Scientist: The target is a SnoaL-like domain-containing protein: MTQSNDTLFREFVEAFNTKDADRLAPYLHPDVVFHAYGDERVRGLDAVLDVWRGVFGTFAEIRFATVHQAVDGDVVIAEQVHGLGLPGRPVASVMNMAIYEIRDGRIAAWRDYTNPQYASTLVSG

The starting nanobody, numbered sequentially along its chain, is: QLQLVESGGGLVQAGGSMRLSCAASRNIEDDSVGWHRQAPGKQRELVAKIILDIPDYADSVKGRFTISRDNTKNTVYLQMNSLKVEDTAVYYCAAFDIEKLRLYWGQGTQVTVSS

The two are predicted to dock like this:
Amino acid sequence: MTQSNDTLFREFVEAFNTKDADRLAPYLHPDVVFHAYGDERVRGLDAVLDVWRGVFGTFAEIRFATVHQAVDGDVVIAEQVHGLGLPGRPVASVMNMAIYEIRDGRIAAWRDYTNPQYASTLVSG
Amino acid sequence: QLQLVESGGGLVQAGGSMRLSCAASRNIEDDSVGWHRQAPGKQRELVAKIILDIPDYADSVKGRFTISRDNTKNTVYLQMNSLKVEDTAVYYCAAFDIEKLRLYWGQGTQVTVSS
Repeated sequence: MTQSNDTLFREFVEAFNTKDADRLAPYLHPDVVFHAYGDERVRGLDAVLDVWRGVFGTFAEIRFATVHQAVDGDVVIAEQVHGLGLPGRPVASVMNMAIYEIRDGRIAAWRDYTNPQYASTLVSG
Repeated sequence: QLQLVESGGGLVQAGGSMRLSCAASRNIEDDSVGWHRQAPGKQRELVAKIILDIPDYADSVKGRFTISRDNTKNTVYLQMNSLKVEDTAVYYCAAFDIEKLRLYWGQGTQVTVSS
């Protein structure tokens, strides 16, 4: 039964949609590594929470919806649509794929495969 | 690489005014830029932010503080009026680069409000 990691991720997504980065902390390993866009990795809970504080502080509308979710042991793979809206701008839908590795009941690795041009589209409007 | 340098802090009497400046090493017109503060023994808190010329303020500073920017100088300002002793804190400039998903912080500037 994969319910614990499946449920963990569903709860993580719900916490994410509250737009409060502190709500994410219980789901992230203290040594979590976040990696997106091919740039340097973000290491450690506080640093990763700072990324999401920046995101939540920027967008007026954030709605992540899972399209497909698969669990293979300690790995969760998710396809999501990220609804993102800057203040005064329409909500744009951005396709996302991500891989999450679970350790000690928490997300310890987070590799995000988002279209790197989505931010430019949202800002330039 | 985005570098942020704050200036303008110091000592001011309650009821007084002060303007903080944050100079950025590149154009920040499209960034989410703001000011946070941390008083002794307290957690860092958002004071004000601005994105696409839309400002947002913490309830504790609404009507007293104004955030603005001058894009020709890559500079963000925080005008602080009607200062109170409880506004005493280290004030940090922050900018979020939407394309890189990176939050950058300045070194902070001390604001001390004396009664």

All structures and binding outcomes here are computed predictions, not measurements.

Is there any binding penalty from histidine in place of Ser32, in the nanobody's CDR1?

Colleague: Yes, a large predicted penalty. Ser32 rests against the target's Thr58 and hydrogen bonds to it, whereas the histidine variant has no reliable bound structure. A rigid, polar ring may fit poorly there. The starting design remains the parent sequence.

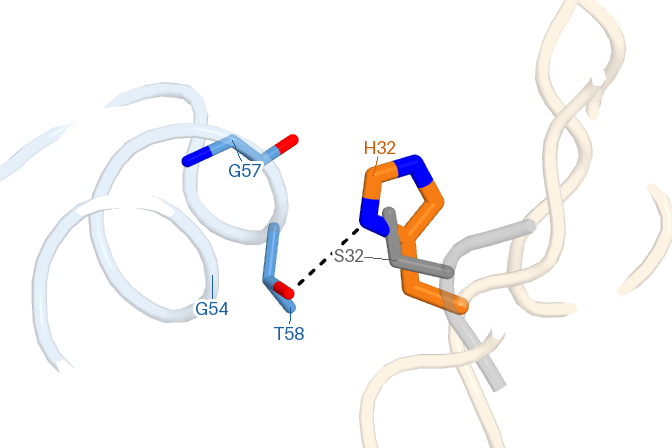
Histidine in place of Ser32, with the old side chain gray, the new one orange and target residues Gly54, Gly57 and Thr58 blue. Only one of the repeated predictions is pictured each time, with dashes for its possible hydrogen bonds; the text goes by what most predictions agree on, which may be fewer bonds.

Scientist: Does leucine in place of Glu99, in CDR3, leave binding intact?

Colleague: Yes, predicted binding is essentially untouched. Glu99 only grazes the target's Tyr37 and Ser120, while leucine settles against Ala119 and Ser120 on a target helix. That closer contact brings no clear benefit, so glutamate stays.

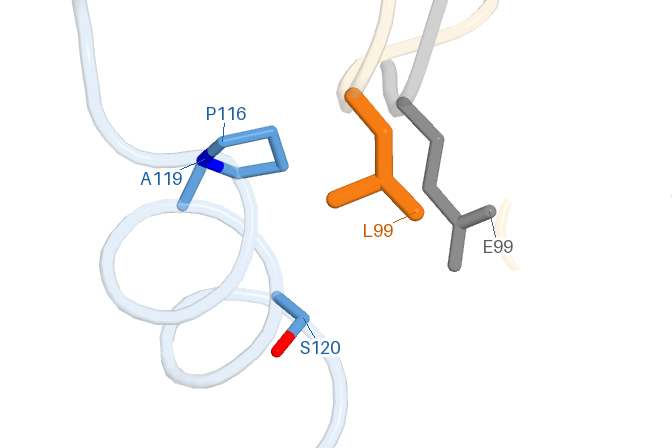
Leucine in place of Glu99, with target residues Pro116, Ala119 and Ser120.

Scientist: Is valine in place of Ile51, in CDR2, a gain-of-affinity substitution?

Colleague: Yes, predicted affinity improves. Isoleucine contacts the target's Pro87, and valine touches both Pro87 and Thr58. Elsewhere, the binder's Arg102 gains a salt bridge to target Asp39, and its Trp105 a hydrogen bond to target Asp50. The shorter hydrophobic side chain may let the whole nanobody seat better. This variant becomes the parent sequence.

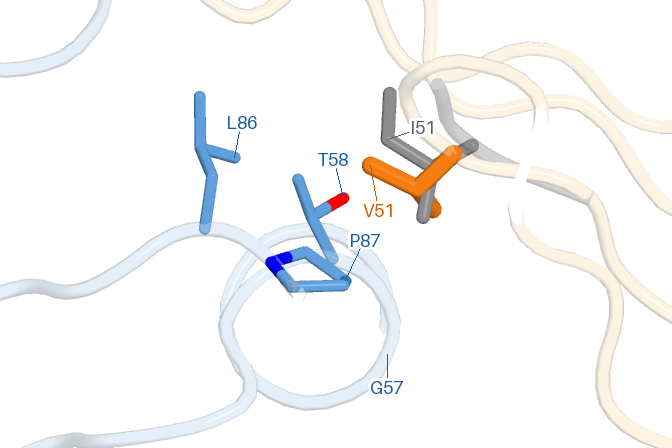
Valine in place of Ile51, with target residues Gly57, Thr58, Leu86 and Pro87.

Scientist: Any binding penalty from histidine in place of Arg102, in CDR3?

Colleague: None is predicted, and no bonus either. The salt bridge to target Asp39 disappears, and histidine merely brushes target Val42. That suggests the bridge contributes little, as is common where water competes for the charges. The parent sequence keeps arginine.

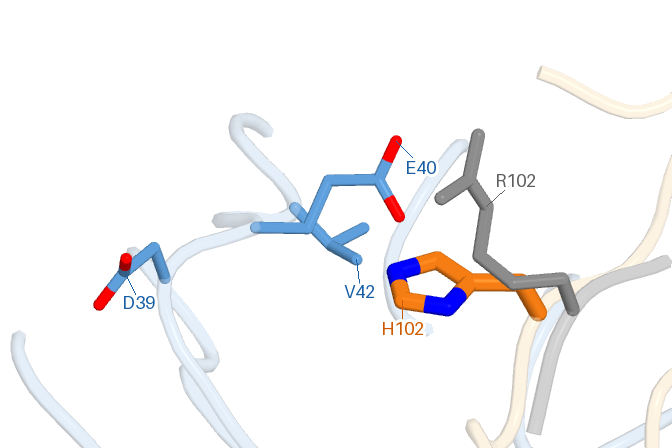
Histidine in place of Arg102, with target residues Asp39, Glu40 and Val42.

Scientist: Does asparagine in place of the binder's Val51 leave binding intact?

Colleague: No, it severely impairs predicted binding. Valine lies against the target's Thr58 and Pro87, but with asparagine the nanobody cannot be placed with confidence. Burying an amide beside a proline ring probably sacrifices hydrogen bonds to water without replacing them. Valine stays.

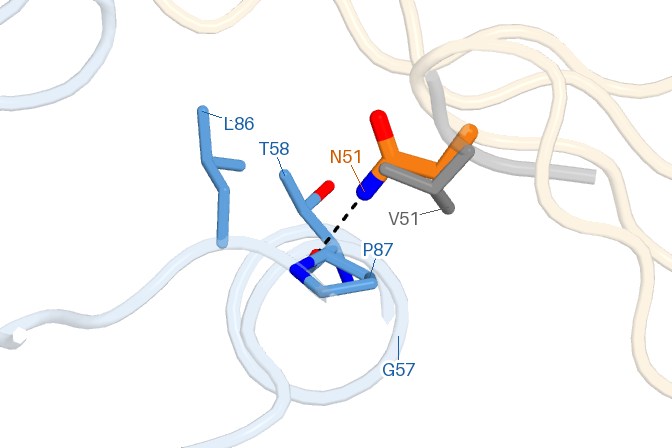
Asparagine in place of the binder's Val51, with target residues Gly57, Thr58, Leu86 and Pro87.

Scientist: Does tyrosine in place of Leu52, in CDR2, raise affinity?

Colleague: No, it sharply reduces predicted affinity. Leu52 leans on Leu86 and Arg89 in a target loop, and the tyrosine variant gives no dependable complex. The longer, flat ring may be unable to match leucine's fit against those side chains. The edit is dropped.

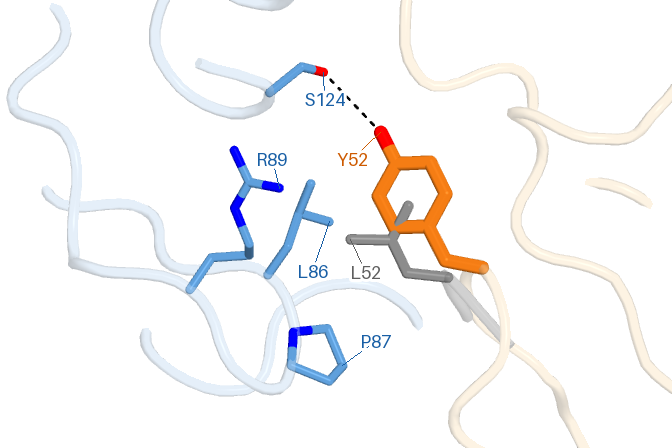
Tyrosine in place of Leu52, with target residues Leu86, Pro87, Arg89 and Ser124.

Scientist: Any penalty from threonine in place of the binder's Glu99?

Colleague: None in the predictions, and no bonus either. In this parent sequence Glu99 contacts target Ser120, while threonine contacts target Ala119. The binder's Asp30 and Ile98 both pick up target Val123, but its Trp105 loses the hydrogen bond to target Asp50. These changes may offset one another, and the edit is not kept.

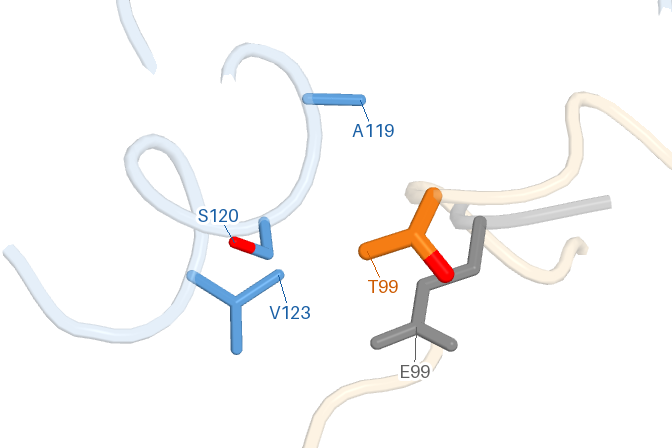
Threonine in place of Glu99, with target residues Ala119, Ser120 and Val123.

Scientist: Now that the binder carries Val51, does histidine in place of Ser32 leave binding intact?

Colleague: No, modelled binding is again badly impaired. Serine still touches and hydrogen bonds to target Thr58, and histidine again leaves the binding mode uncertain. The CDR2 edit apparently does nothing to accommodate the ring, so the parent sequence stands.

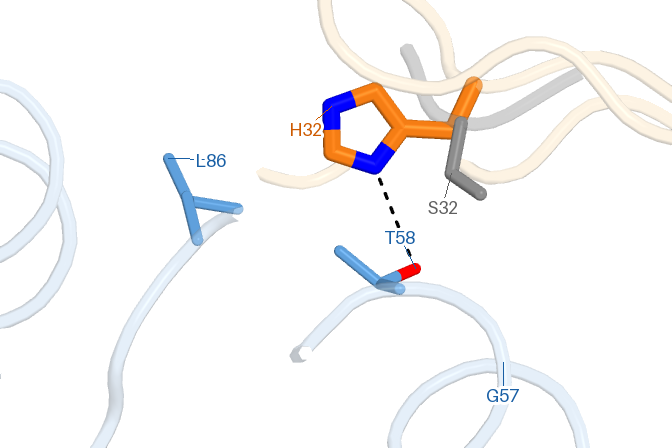
Histidine in place of Ser32, with target residues Gly57, Thr58 and Leu86.

Scientist: Is there an affinity gain from arginine in place of Ser32 together with leucine in place of Ile54, in CDR2?

Colleague: No, predicted affinity falls steeply. In the parent sequence, Ser32 bonds to target Thr58 and Ile54 rests on target Pro87, but this variant has no trustworthy arrangement. A charge beside Thr58 could be costly, as could altered branching beside Pro87. The effects cannot be separated, and neither edit is kept.

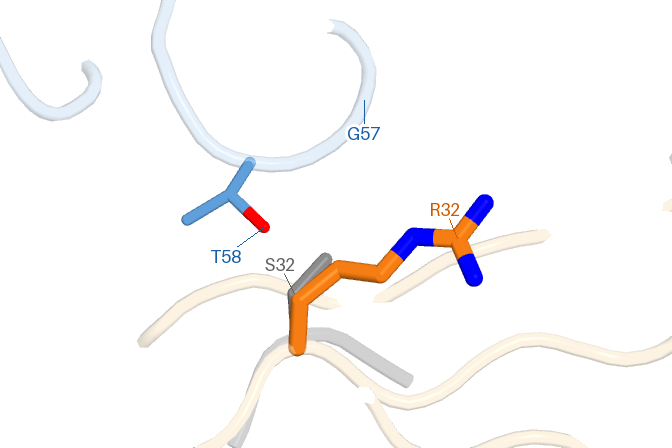
Arginine in place of Ser32, with target residues Gly57 and Thr58.

Scientist: Any binding penalty from glutamate in place of Asp53, in CDR2, with tryptophan in place of Leu103, in CDR3?

Colleague: None; it's a large predicted bonus. Binder position 53 makes no consistent target contact with either side chain. Leu103 touches target Asp50, whereas tryptophan spans Asp50 and Gly54 on that helix and hydrogen bonds to the Asp50 backbone. Glycine has no side chain, so it leaves room for a broad ring.

The binder's Phe96 also gains contact with target Val51, and its Leu101 with target Phe34, although its Ser32 and Trp105 lose their hydrogen bonds to the target. The contacts point toward tryptophan, but neither edit appears alone, so the gain belongs to the pair. Both enter the parent sequence.

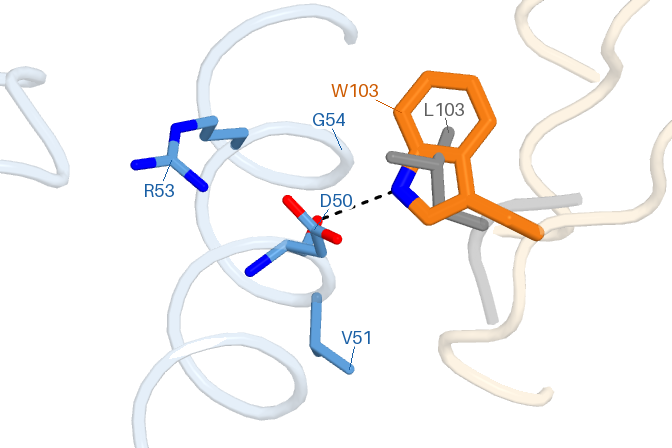
Tryptophan in place of Leu103, with target residues Asp50, Val51, Arg53 and Gly54.

Scientist: Does lysine in place of Phe96, in CDR3, leave binding intact?

Colleague: No, it greatly impairs predicted binding. Phe96 covers Val51, Gly54 and Val55 on the target helix, and no convincing complex emerges with lysine. This nonpolar patch probably needs the ring's broad surface and offers nothing to balance a charge. Phenylalanine stays.

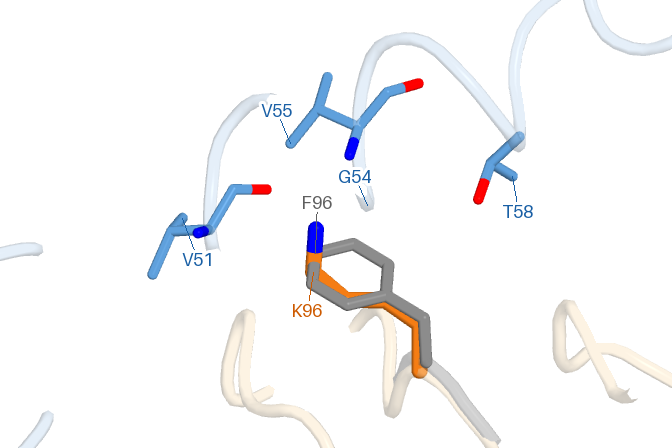
Lysine in place of Phe96, laid onto the parent sequence's pose, with target residues Val51, Gly54, Val55 and Thr58.

Scientist: Does affinity rise with threonine in place of Ser32 and phenylalanine in place of Leu101, in CDR3?

Colleague: No, the pair reduces predicted affinity. Threonine hydrogen bonds to target Thr58, which serine now only touches. Phenylalanine trades leucine's contact with target Phe34 for the target's Ala36, Val51 and Val55. Those contacts look reasonable and don't readily explain the loss, nor show which edit causes it. Both are dropped.

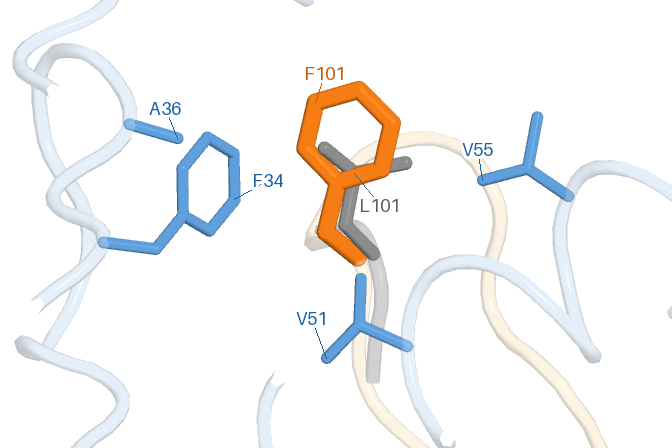
Phenylalanine in place of Leu101, with target residues Phe34, Ala36, Val51 and Val55.

Scientist: Any binding penalty from glycine in place of the binder's Glu99?

Colleague: None is expected, and no bonus either. Glutamate here lies against the target's Pro116 and Ser120, while glycine only skims those two and Gln117. Since even removing the side chain changes little, this position seems to carry little of the interface. The parent sequence is unchanged.

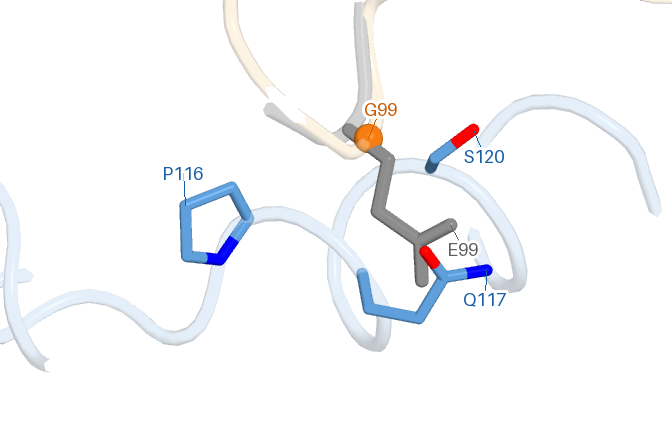
Glycine in place of Glu99, with target residues Pro116, Gln117 and Ser120.

Scientist: Does valine in place of the binder's Phe96 leave binding intact?

Colleague: No, computed binding suffers heavily, and the variant has no well-defined position on the target. Valine is hydrophobic but probably too short to cover the target's Val51, Gly54 and Val55 as phenylalanine does. Taken with lysine, this suggests that size and shape matter alongside nonpolar character. Phe96 is retained.

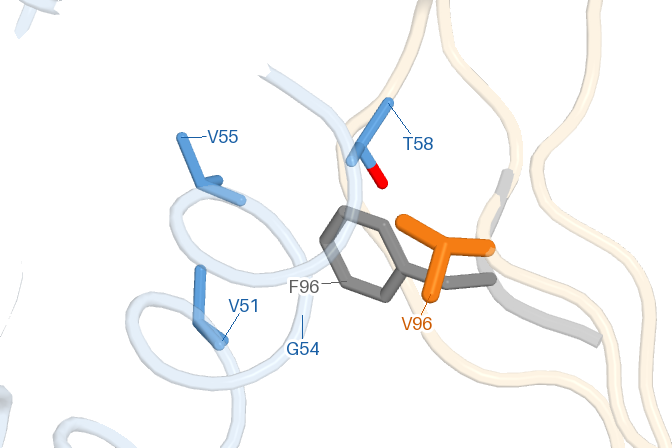
Valine in place of Phe96, with target residues Val51, Gly54, Val55 and Thr58.

Scientist: Is isoleucine in place of Leu101, with aspartate in place of Arg102, a gain-of-affinity combination for CDR3?

Colleague: No, predicted affinity drops sharply. Leu101 contacts target Phe34, and Arg102 now forms a salt bridge with target Glu40. The variant's own contacts are too uncertain to read. Aspartate might be repelled by that acidic loop, and isoleucine's branch near the backbone might spoil the fit, but neither can be singled out. Both are discarded.

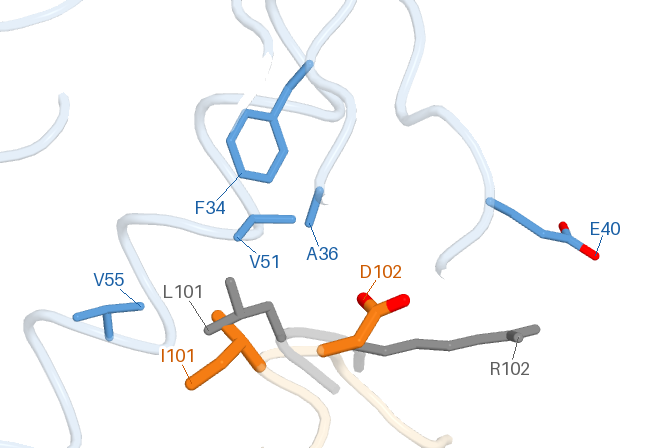
Isoleucine in place of Leu101 and aspartate in place of Arg102, with target residues Phe34, Ala36, Glu40, Val51 and Val55.

Scientist: Any penalty from asparagine in place of Arg102 plus glutamine in place of Trp103, in the same binder loop?

Colleague: Yes, a large predicted penalty, with no credible bound structure. The edits remove both the charge that pairs with target Glu40 and the ring that covers target Asp50 and Gly54. Histidine's neutral result at 102 makes losing tryptophan the likelier cause, though that comparison involves an earlier parent sequence. Neither edit is carried forward.

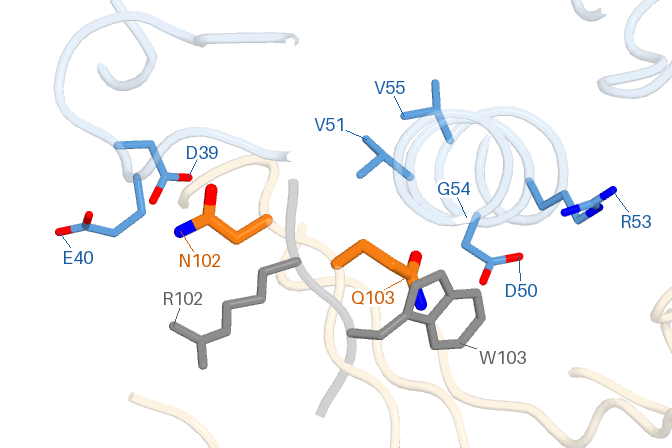
Asparagine in place of Arg102 and glutamine in place of Trp103, with target residues including Asp39, Glu40, Asp50 and Gly54.

Scientist: In CDR2, do threonine in place of Val51 and leucine in place of Ile54 leave binding intact?

Colleague: No, they impair predicted binding. Threonine keeps valine's contacts with target Thr58 and Pro87, leucine stays on Pro87, and the binder's Leu52 now reaches that proline too. The contacts therefore don't account for the decline. A partly buried hydroxyl or leucine's different shape could be responsible. The parent sequence stands.

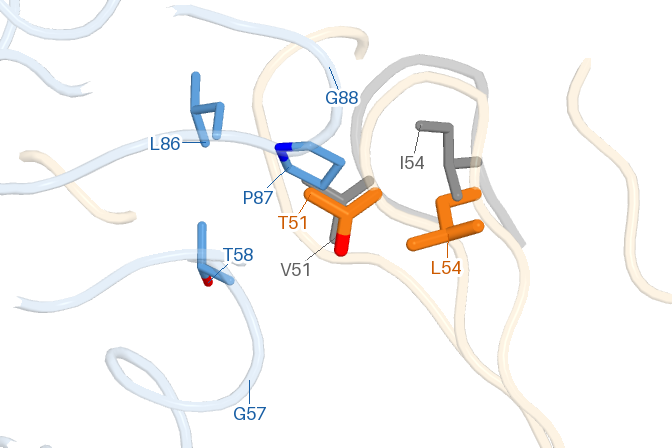
Threonine in place of the binder's Val51 and leucine in place of Ile54, with target residues including Thr58, Leu86 and Pro87.

Scientist: Is methionine in place of the binder's Ser32 a gain-of-affinity substitution?

Colleague: Yes, predicted affinity improves. Serine touches only target Thr58, whereas methionine stretches along Gly54, Gly57 and Thr58 of that helix. The binder's Lys49 stops packing against target Gly57, and its Val51 loses target Thr58. A flexible, nonpolar chain may follow this shallow surface in a way that histidine's ring or arginine's charged end cannot. The edit is kept.

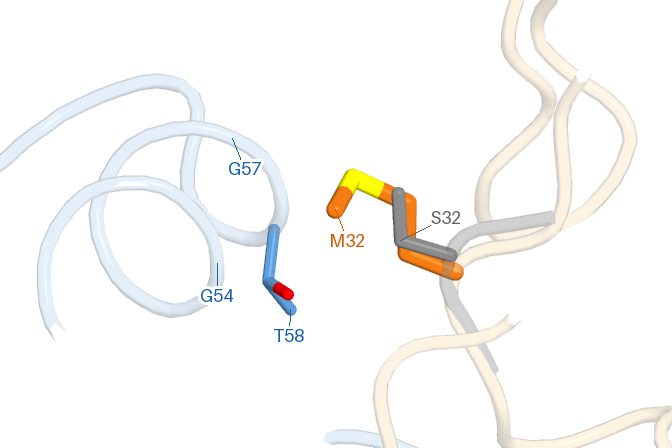
Methionine in place of Ser32, with target residues Gly54, Gly57 and Thr58.

Scientist: Which design comes out best overall?

Colleague: The nanobody carrying Met32, Val51, Glu53 and Trp103. Its predicted binding is far better than the starting design's, and its interface is modelled with confidence: QLQLVESGGGLVQAGGSMRLSCAASRNIEDDMVGWHRQAPGKQRELVAKIVLEIPDYADSVKGRFTISRDNTKNTVYLQMNSLKVEDTAVYYCAAFDIEKLRWYWGQGTQVTVSS

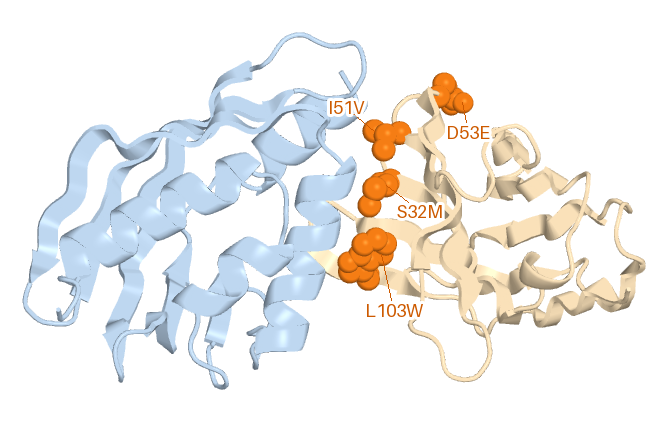
The whole final complex, with the target pale blue, the binder pale orange and the side chains that differ from the start as orange spheres.

Scientist: So what does this target want from a binder?

Colleague: The predictions favor broad, largely nonpolar cover for the target helix from Asp50 to Thr58. On the binder, that means phenylalanine at 96, flexible methionine at 32, and tryptophan at 103 with its hydrogen bond to the target backbone, although tryptophan's benefit is seen only alongside Glu53.

They also favor aliphatic side chains in CDR2 against the target loop from Leu86 to Arg89: compact valine at 51, leucine at 52 and isoleucine at 54. In CDR3, Leu101 meets target Phe34, and Ile98 meets target Val55, Phe59 and Val123. Support is thinner for binder positions 54 and 101, which change only in paired edits, and for 98, which never changes.

Binder position 99 is tolerant, even though its glutamate hydrogen bonds to target Ser120 in the final model, and 102 accepts histidine. The predictions argue against histidine at 32, asparagine at 51, tyrosine at 52, and a small or charged side chain at 96. Paired edits also cast doubt on arginine at 32, an acid at 102 and giving up the ring at 103.